User: One glutamate on the target sits at the end of a helix, with an antibody loop gathered around it. What holds this complex together? The target is a J domain-containing protein from an Aquificota bacterium, possibly just one domain of it.

Target: MKYSEFIEAVELLGVPPGTSLEGVKEVYRRRVKEGNYRDLAELNRAYRLVVEFCSHYPFGFSKEEFYKAFPEEAVRDGFYNHPLWEGG

Starting antibody Fv: VH: EVQLVESGGGLVQPGGSLRLSCAASGFTFSDYPMNWVRQAPGKGLEWVSYINRSGDTTYYADSVKGRFTISRDNAKNSLYLQMNSLRAEDTAVYYCARINYVEIDDLIFTILKYWGQGTLVTVSS VL: DIVMTQSPLSLPVTPGEPASISCRSSQSLLSFNGIDLLDWYLQKPGQSPQLLIYLDSNRASGVPDRFSGSGSGTDFTLKISRVEAEDVGVYYCMQSLQGYTFGQGTRLEIK

Structure prediction before any mutation:
Amino acid sequence: MKYSEFIEAVELLGVPPGTSLEGVKEVYRRRVKEGNYRDLAELNRAYRLVVEFCSHYPFGFSKEEFYKAFPEEAVRDGFYNHPLWEGG
Amino acid sequence: EVQLVESGGGLVQPGGSLRLSCAASGFTFSDYPMNWVRQAPGKGLEWVSYINRSGDTTYYADSVKGRFTISRDNAKNSLYLQMNSLRAEDTAVYYCARINYVEIDDLIFTILKYWGQGTLVTVSS
Amino acid sequence: DIVMTQSPLSLPVTPGEPASISCRSSQSLLSFNGIDLLDWYLQKPGQSPQLLIYLDSNRASGVPDRFSGSGSGTDFTLKISRVEAEDVGVYYCMQSLQGYTFGQGTRLEIK
């Protein structure tokens, strides 16, 4: 997959930066169900190219990456470690 | 039971106009894109027009662009085809057809599973 | 534009015998994910079209297993293992890669 193909797929599908894989699936399914496409085969190809990118992305499995995926856990852990304020 | 019933066909002179209707029942009409497909007497099937769920996206075969307008009224469960500047070659049975969704390997495909019985339009001097 | 060509245009068949209908497209119908966007319809006398086979080889609900579809790319075949009287009608292939385009039809008749 070339970068030009990938970025065209992102633009055609209409997924903004920060969209999770589940968000990509949701955008795709919504567009198909609404019928918002010229050719479904083109939309299907764009979706599969974006999913392919996601499937090849090397994760670091770091705490930072975990909290990016689950921001409520970061809030809970920060709230849980808040000693009614550390300066105190 | 899914049902599609076309009406509004008839005899019209060249250059005339006609409006076809397709009444839908047995399913949530507003959830489905719709198509018109026609068949000239003794001839094969020809796709005519497409409309999405909300009605804001439409497509037409080149043979009818600028002359035909597809529309829908989701509150009335009805699909329409306004046909203007009719020509002899527009003579056909007109079918409305509903899209059905099929999912394979996380992709969604569309098929034309449900068709009405058709309404005949005859354009003749 | 994609042109769909069927052969034969007329197919007389003896009941109980197999039948085979060919459909050829001017462009490959194979999608990115390896699925051919080719459907088959039967229009029985006096009836509207009914979906028979979708996406090359999948039988629609209620279609007998004597009907099968095969092929890939530009060449597709519908087979009926044993023709019955109720199978009389016109068979159409249809591509859905770019809009919808039907073949010209194959009339199956009992001889």
């Amino acid at each position: 997959m070339k970068y030009s193909e990938f970025i065209e797929a992102v633009e055609l599908l209409g997924v903004p930066p920060g969209t999770s894989l589940e968000g990509v699936k949701e955008v795709y399914r919504r567009r198909v169900k609404e019928g918002n496409y010229r050719d479904l085969a083109e939309l299907n190809r764009a979706y599969r190219l974006v999913v392919e990118f996601c499937s090849h992305y090397p994760f670091g499995f770091s705490k930072e990456e975990f909290y990016k995926a689950f921001p409520e856990e970061a809030v809970r852990d920060g709230f849980y470690n808040h000693p009614l304020w550390e300066g105190g | 039971e899914v049902q599609l019933v076309e009406s509004g066909g008839g005899l019209v002179q060249p250059g005339g106009s006609l409006r076809l209707s397709c009444a839908a029942s047995g399913f949530t009409f507003s959830d489905y894109p719709m198509n018109w497909v026609r068949q000239a007497p003794g001839k094969g099937l020809e796709w005519v027009s497409y409309i999405n769920r909300s009605g804001d996206t439409t497509y037409y075969a080149d043979s009818v662009k600028g002359r035909f307008t597809i529309s829908r009224d989701n509150a009335k469960n009805s699909l329409y085809l306004q046909m203007n500047s009719l020509r002899a070659e527009d003579t056909a049975v007109y079918y409305c057809a509903r899209i059905n969704y099929v999912e394979i390997d996380d992709l969604i495909f569309t098929i034309l599973k449900y068709w009405g019985q058709g309404t005949l339009v005859t354009v003749s001097s | 534009d994609i042109v769909m060509t069927q052969s034969p245009l007329s197919l007389p068949v003896t009941p109980g015998e197999p039948a085979s209908i060919s459909c050829r497209s001017s462009q490959s119908l194979l999608s990115f994910n390896g699925i051919d966007l080719l459907d088959w319809y039967l229009q029985k006398p006096g009836q509207s079209p009914q979906l028979l086979i979708y996406l090359d080889s999948n039988r629609a609900s209620g279609v007998p297993d004597r009907f099968s579809g095969s092929g890939s790319g530009t060449d597709f075949t519908l087979k009926i293992s044993r023709v019955e009287a109720e199978d009389v009608g016109v068979y159409y292939c249809m591509q859905s890669l770019q809009g919808y385009t039907f073949g010209q039809g194959t009339r199956l008749e009992i001889k």

Expert: That is target Glu34, which hydrogen-bonds to VH Arg53 and Ser54 in CDR-H2. CDR-H3 lies against the target's helices around Tyr28 and Asn44, while VL Phe32 rests on target Arg45, Arg48 and Leu49. Numbering is sequential along each chain, and residues marked VH or VL are the antibody's. Every structure and effect here comes from a computer model of the interface, not from measurement. Each candidate is compared with the template, the best design so far.

User: Is the VH Leu107Val candidate predicted to hold the target as well as before?

Expert: Yes, and even better, so it becomes the template. Valine touches the same target residues as leucine, Asn44, Tyr47 and Arg48, while VH Thr57 gains a hydrogen bond to target Asn36. The shorter, branched side chain may seat CDR-H3 more comfortably.

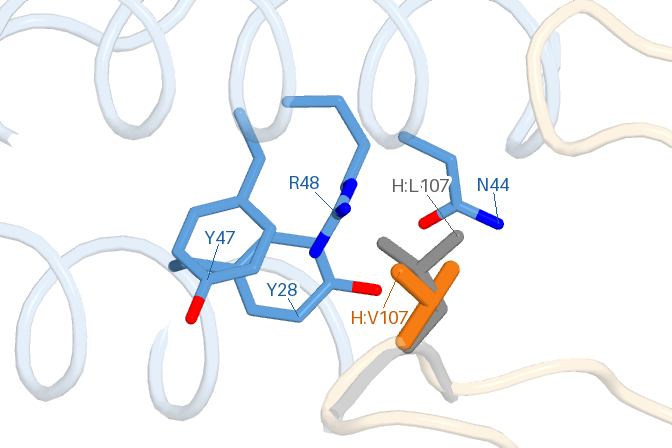
VH Leu107Val beside target Asn44, Tyr47 and Arg48, with the old side chain gray, the new one orange and target residues blue. Only one of the repeated predictions is pictured each time, with dashes for its possible hydrogen bonds; the text goes by what most predictions agree on, which may be fewer bonds.

User: Tell me whether VH Asn52Leu, Glu103Asn and Ile108Phe leave predicted binding better or worse.

Expert: Far worse, with no reliable placement on the target. Leucine cannot make VH Asn52's hydrogen bond to target Glu34, asparagine cannot make VH Glu103's salt bridge to target Arg29, and position 108 grows beside target Tyr28 and Val32. No single mutation can be blamed.

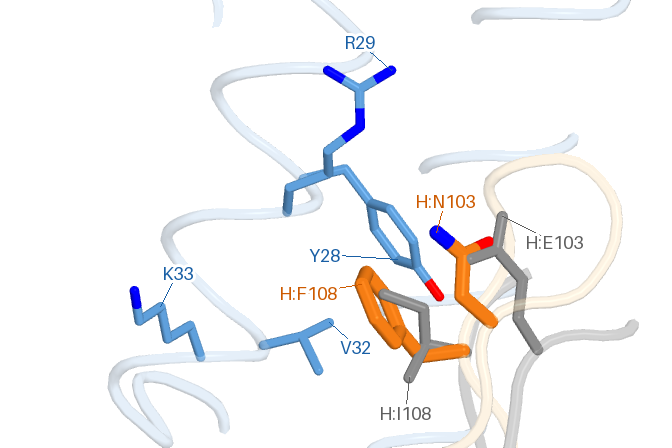
VH Ile108Phe and Glu103Asn with target Tyr28, Arg29, Val32 and Lys33.

User: Would the modelled antibody bind better or worse after VH Asp31Leu, Tyr101Arg and Ile108Pro?

Expert: Much worse, apparently, and the binding geometry is again uncertain. In the template, VH Ile108's backbone hydrogen-bonds to target Tyr28 and Asn44, and proline has no amide hydrogen to donate. Arginine also brings charge where VH Tyr101 lay against target Val32. Either could hurt; VH Asp31 only grazed target Lys33.

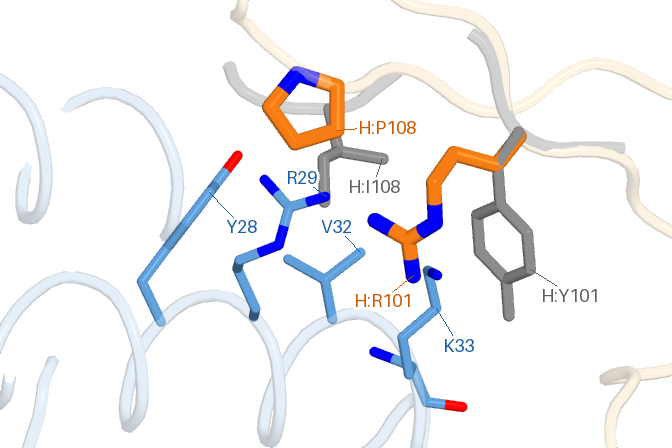
VH Ile108Pro and Tyr101Arg, overlaid on the template's pose, with target Tyr28, Arg29, Val32 and Lys33.

User: With VH Asp56Ser, Tyr59Phe and Ile108Lys, does the predicted grip hold up?

Expert: No, it is far weaker. Serine removes a negative charge near target Glu34, and phenylalanine still covers target Tyr37 and Arg38. VH Lys108 keeps the backbone bonds but loses the packing against target Tyr28, and the salt bridge to target Arg29 disappears. A positive charge near target Arg29 and Lys33 is a plausible culprit.

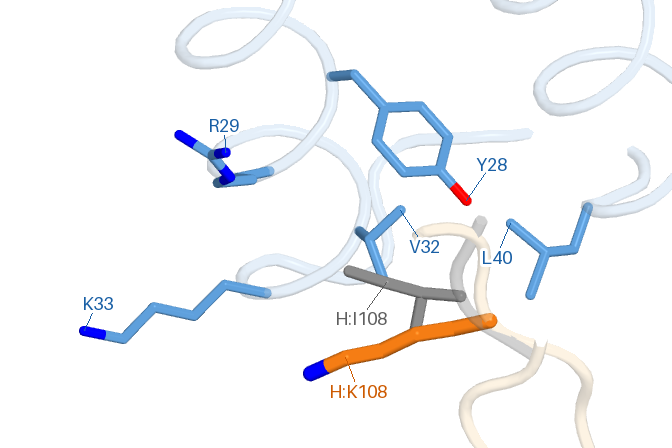
VH Ile108Lys with target Tyr28, Arg29, Val32, Lys33 and Leu40.

User: Tell me how VH Ile108Arg with Thr110Ile compares with the template.

Expert: Predicted binding is far worse. VH Ile110 meets target Leu40 as threonine did, but VH Arg108, like lysine, gives up packing on target Tyr28, and the same salt bridge goes. The repetition suggests that this spot disfavors positive side chains, though neither mutation appears alone.

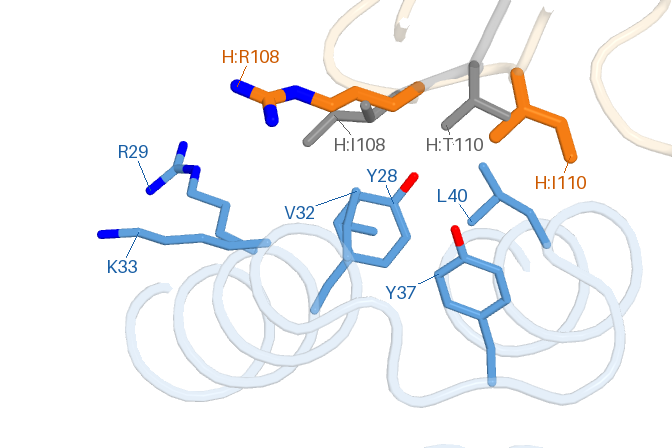
VH Ile108Arg and Thr110Ile with target Tyr28, Arg29, Val32 and Leu40.

User: Would it bind better or worse after VH Ile108Phe and VL Phe32Tyr?

Expert: Better, by prediction, and both enter the template. VH Phe108 preserves the backbone bonds and the packing on target Tyr28 and Val32. VL Tyr32 keeps the old ring contacts and adds a hydrogen bond to target Glu52, which suits its hydroxyl. The credit cannot be divided. VH Glu103 loses its salt bridge here too, so that bridge seems dispensable.

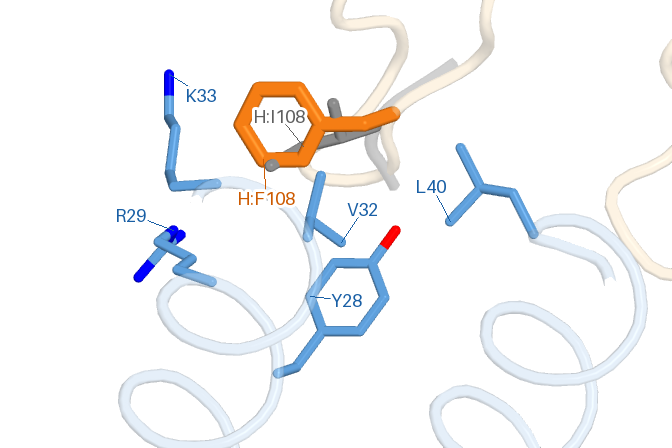
VH Ile108Phe with target Tyr28, Arg29, Val32, Lys33 and Leu40.

User: Is the VL Gln98Lys candidate expected to hold on as well?

Expert: Yes, just as well, so the template stays. Lysine could in principle pair with target Asp39, but like glutamine it only brushes that residue from CDR-L3.

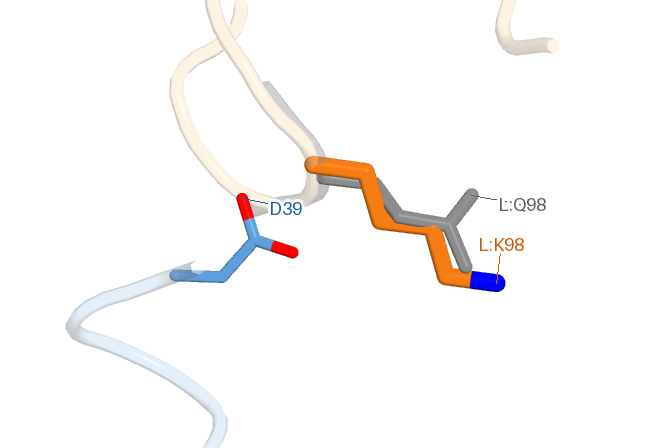
VL Gln98Lys with target Asp39.

User: Tell me whether VH Phe109Tyr and Lys113Ala make things better or worse.

Expert: Neither; computed binding looks about equal, and they are left out. Either ring at VH 109 only skims target Leu40 and Asn44, and VH 113 has no lasting contact before or after.

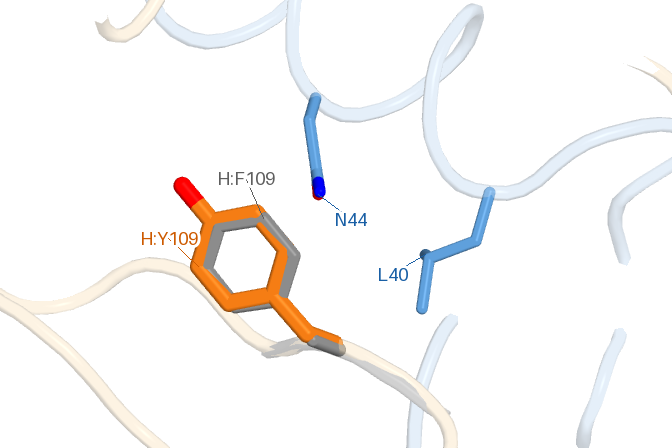
VH Phe109Tyr with target Leu40 and Asn44.

User: What would happen to binding after VH Tyr50Phe, VH Phe108Ile and VL Asn33Ile?

Expert: It is predicted to be similar, leaving the template unchanged. VH Phe50 trades a hydrogen bond to target Gly35's backbone for packing, and VL Ile33 settles against target Arg48. VH Ile108 covers target Tyr28, Arg29 and Val32, and the salt bridge returns. Isoleucine thus seems workable there, although gains and losses may cancel.

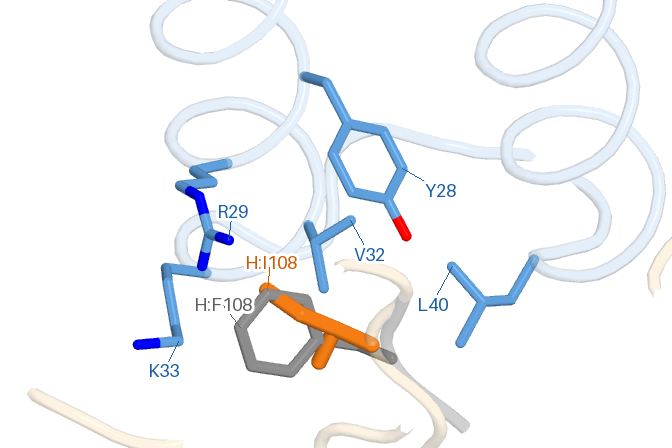
VH Phe108Ile with target Tyr28, Arg29, Val32, Lys33 and Leu40.

User: Does a candidate with VH Tyr101Leu, VH Phe109Tyr and VL Gln98Lys hold on as well?

Expert: Yes, and even better in the prediction, so all three join the template. VH Tyr101 hydrogen-bonded to target Tyr37 and Val32's backbone. Leucine gives up those bonds and a contact with target Leu40, lying instead against Val32 and Lys33, whose long carbon chain can suit a nonpolar partner. VH Asn52 regains its bond to target Glu34. The other mutations remain peripheral and looked neutral earlier, making leucine the likeliest contributor, though it is not isolated.

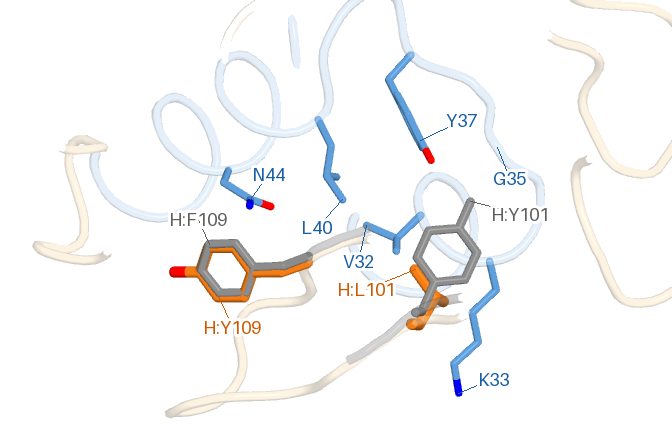
VH Tyr101Leu and Phe109Tyr with target Val32, Lys33, Tyr37, Leu40 and Asn44.

User: Tell me whether VL Leu97Tyr leaves it binding better or worse.

Expert: Neither; the prediction is about level, and the template stands. Tyrosine, like leucine, makes only glancing contact with target Asp39 and Ala41.

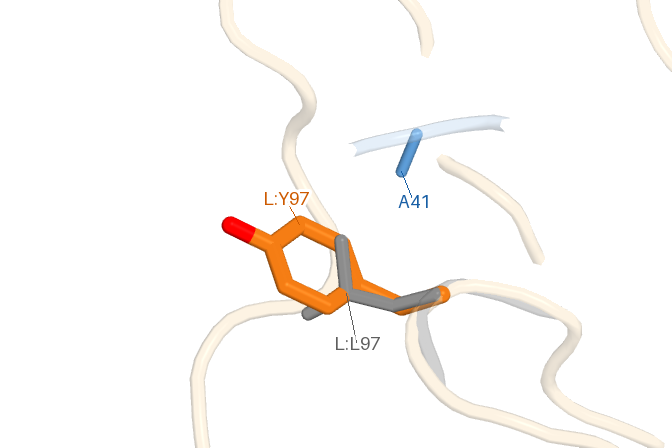
VL Leu97Tyr with target Ala41.

User: Would VL Ser31Asp together with Leu97Tyr help or hurt?

Expert: Neither, binding is expected to be similar, and the pair is not kept. The tyrosine now rests on target Ala41, to no evident benefit, while VL 31 stays out of regular contact as either serine or aspartate.

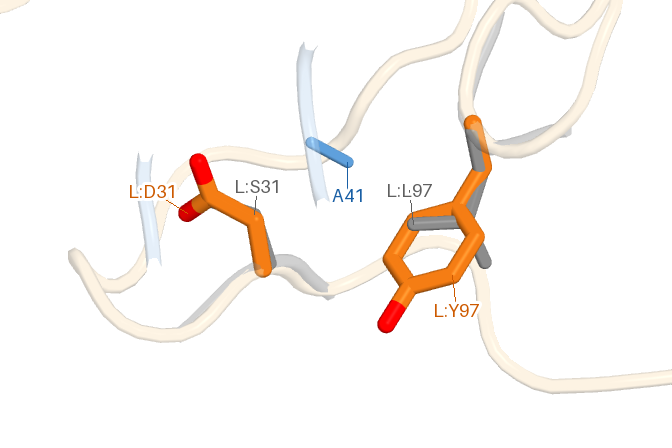
VL Leu97Tyr and Ser31Asp with target Ala41.

User: Does the VH Arg53Glu candidate hold the target as well as the template does?

Expert: No, its predicted hold is far weaker. Glutamate still touches target Glu34, but the backbone-to-backbone hydrogen bond is gone, as are the bonds from VH Ser54 to that residue. VH Asn52 shifts to Glu34's backbone. With VH Asp56 already nearby, another negative charge probably repels Glu34 and unsettles the loop.

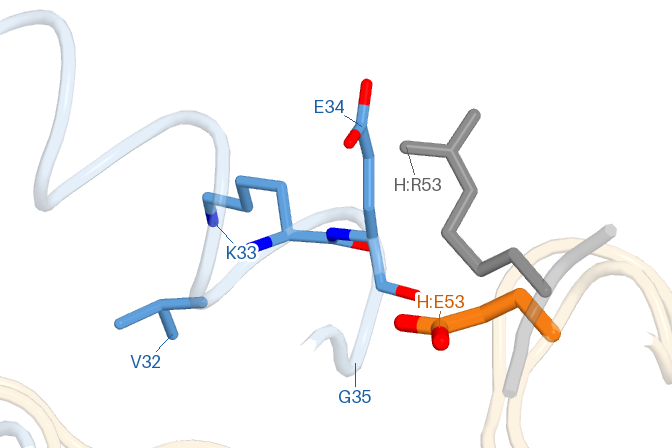
VH Arg53Glu with target Val32, Lys33, Glu34 and Gly35.

User: Tell me where VH Asp56Thr, Thr110Ser and Lys113Ala leave binding.

Expert: About equal in the model, so none is adopted. Threonine removes the like charge near target Glu34 but only grazes it and Asn36. VH 110 remains at the fringe of target Leu40, and VH 113 stays clear.

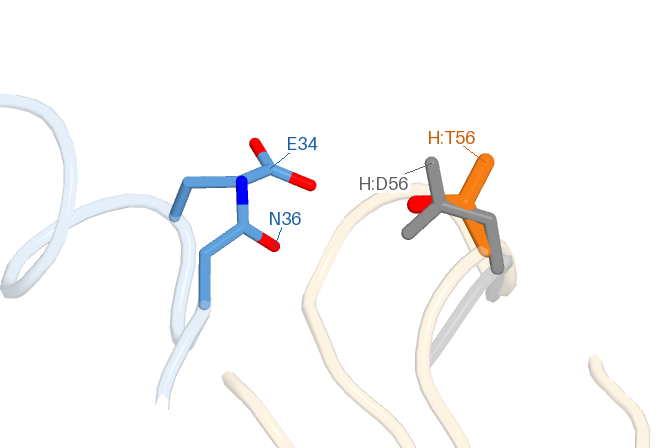
VH Asp56Thr with target Glu34 and Asn36.

User: Would it bind better or worse after VH Asn100Asp, VH Ile111Tyr and VL Leu97Tyr?

Expert: Neither, the prediction is similar and the template remains. Although both VH positions are in CDR-H3, neither engages the target consistently, before or after. VL Tyr97 just brushes target Asp39 and Ala41.

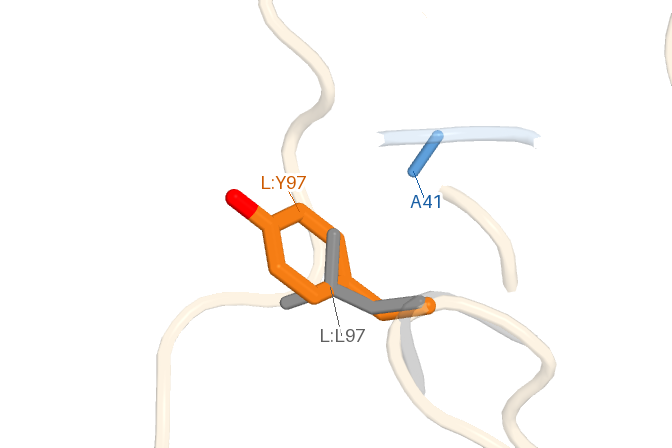
VL Leu97Tyr with target Ala41.

User: With VL Ser96Thr and Tyr100Lys, is it expected to hold on as well?

Expert: Yes, just as well, which changes nothing in the template. Threonine gains a faint touch on target Ala41, and VL 100 has no stable contact either way. VH Asn52's bond to target Glu34 drops out without apparent cost.

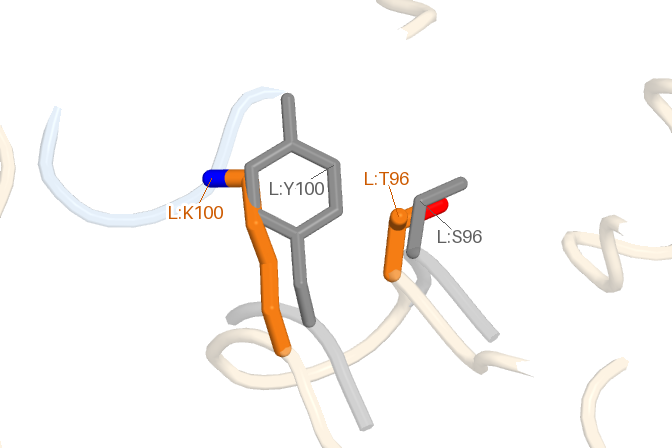
VL Ser96Thr and Tyr100Lys, with no target residue near enough to draw.

User: Tell me whether VH Phe108Val leaves predicted binding better or worse.

Expert: Worse. Phenylalanine spans target Tyr28, Arg29, Val32 and Lys33, whereas valine packs only against Val32, and VH Leu101 loses touch with target Lys33. The backbone bonds survive, so valine is probably just too small to cover this surface.

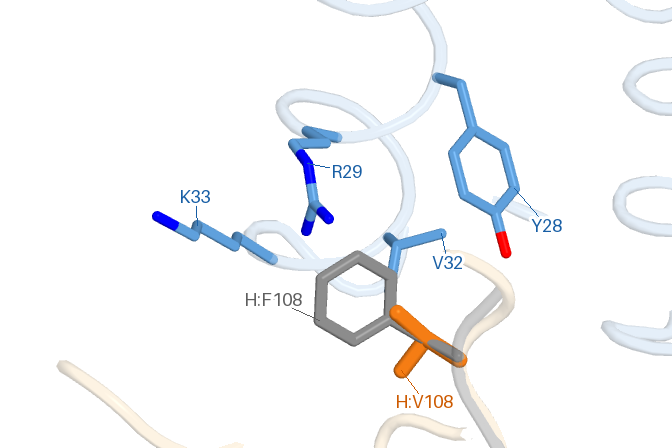
VH Phe108Val with target Tyr28, Arg29, Val32 and Lys33.

User: Would it bind better or worse after VH Asp56Thr and Lys113Ala?

Expert: Neither, it should be similar by prediction, so the template is retained. VH Thr56 again only skims target Glu34 and Asn36, and VH 113 stays off the interface. The original aspartate's charge apparently costs little.

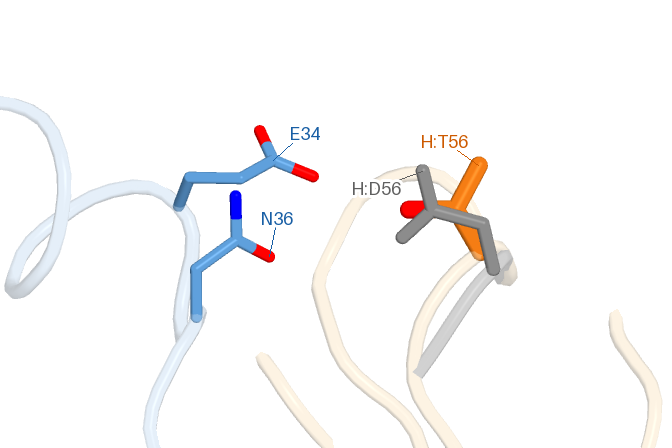
VH Asp56Thr with target Glu34 and Asn36.

User: Which design comes out best overall?

Expert: The one carrying VH Tyr101Leu, Leu107Val, Ile108Phe and Phe109Tyr with VL Phe32Tyr and Gln98Lys. It has a confidently modelled interface and is predicted to bind far better than the start.

Its sequence: VH: EVQLVESGGGLVQPGGSLRLSCAASGFTFSDYPMNWVRQAPGKGLEWVSYINRSGDTTYYADSVKGRFTISRDNAKNSLYLQMNSLRAEDTAVYYCARINLVEIDDVFYTILKYWGQGTLVTVSS VL: DIVMTQSPLSLPVTPGEPASISCRSSQSLLSYNGIDLLDWYLQKPGQSPQLLIYLDSNRASGVPDRFSGSGSGTDFTLKISRVEAEDVGVYYCMQSLKGYTFGQGTRLEIK

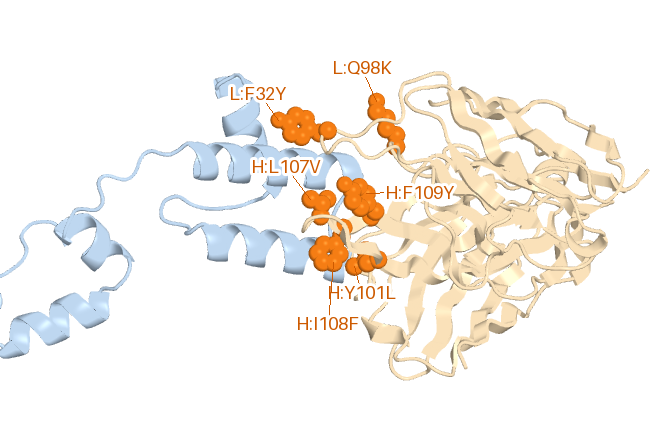
The whole final complex, with the target pale blue, the antibody pale orange and side chains that differ from the start as orange spheres.

User: What does this target want from a binder?

Expert: The predictions favor nonpolar side chains in CDR-H3. VH 108 needs a large one, phenylalanine or isoleucine, covering target Tyr28 and Val32 while its backbone bonds to Tyr28 and Asn44. Valine suits VH 107 against target Asn44, Tyr47 and Arg48, and leucine appears to suit VH 101 against target Val32 and Lys33.

They also favor keeping VH Asn52, Arg53 and Ser54 around target Glu34, and the best design has tyrosine at VL 32, lying across target Arg45, Arg48 and Leu49 and reaching Glu52. Substitutions at the fringes, including the CDR-L3 side chains, generally make little difference.

The things to avoid are a negative charge at VH 53 and a side chain as small as valine at VH 108. Lysine, arginine and proline at VH 108 also look unfavorable, though each appears only alongside other mutations.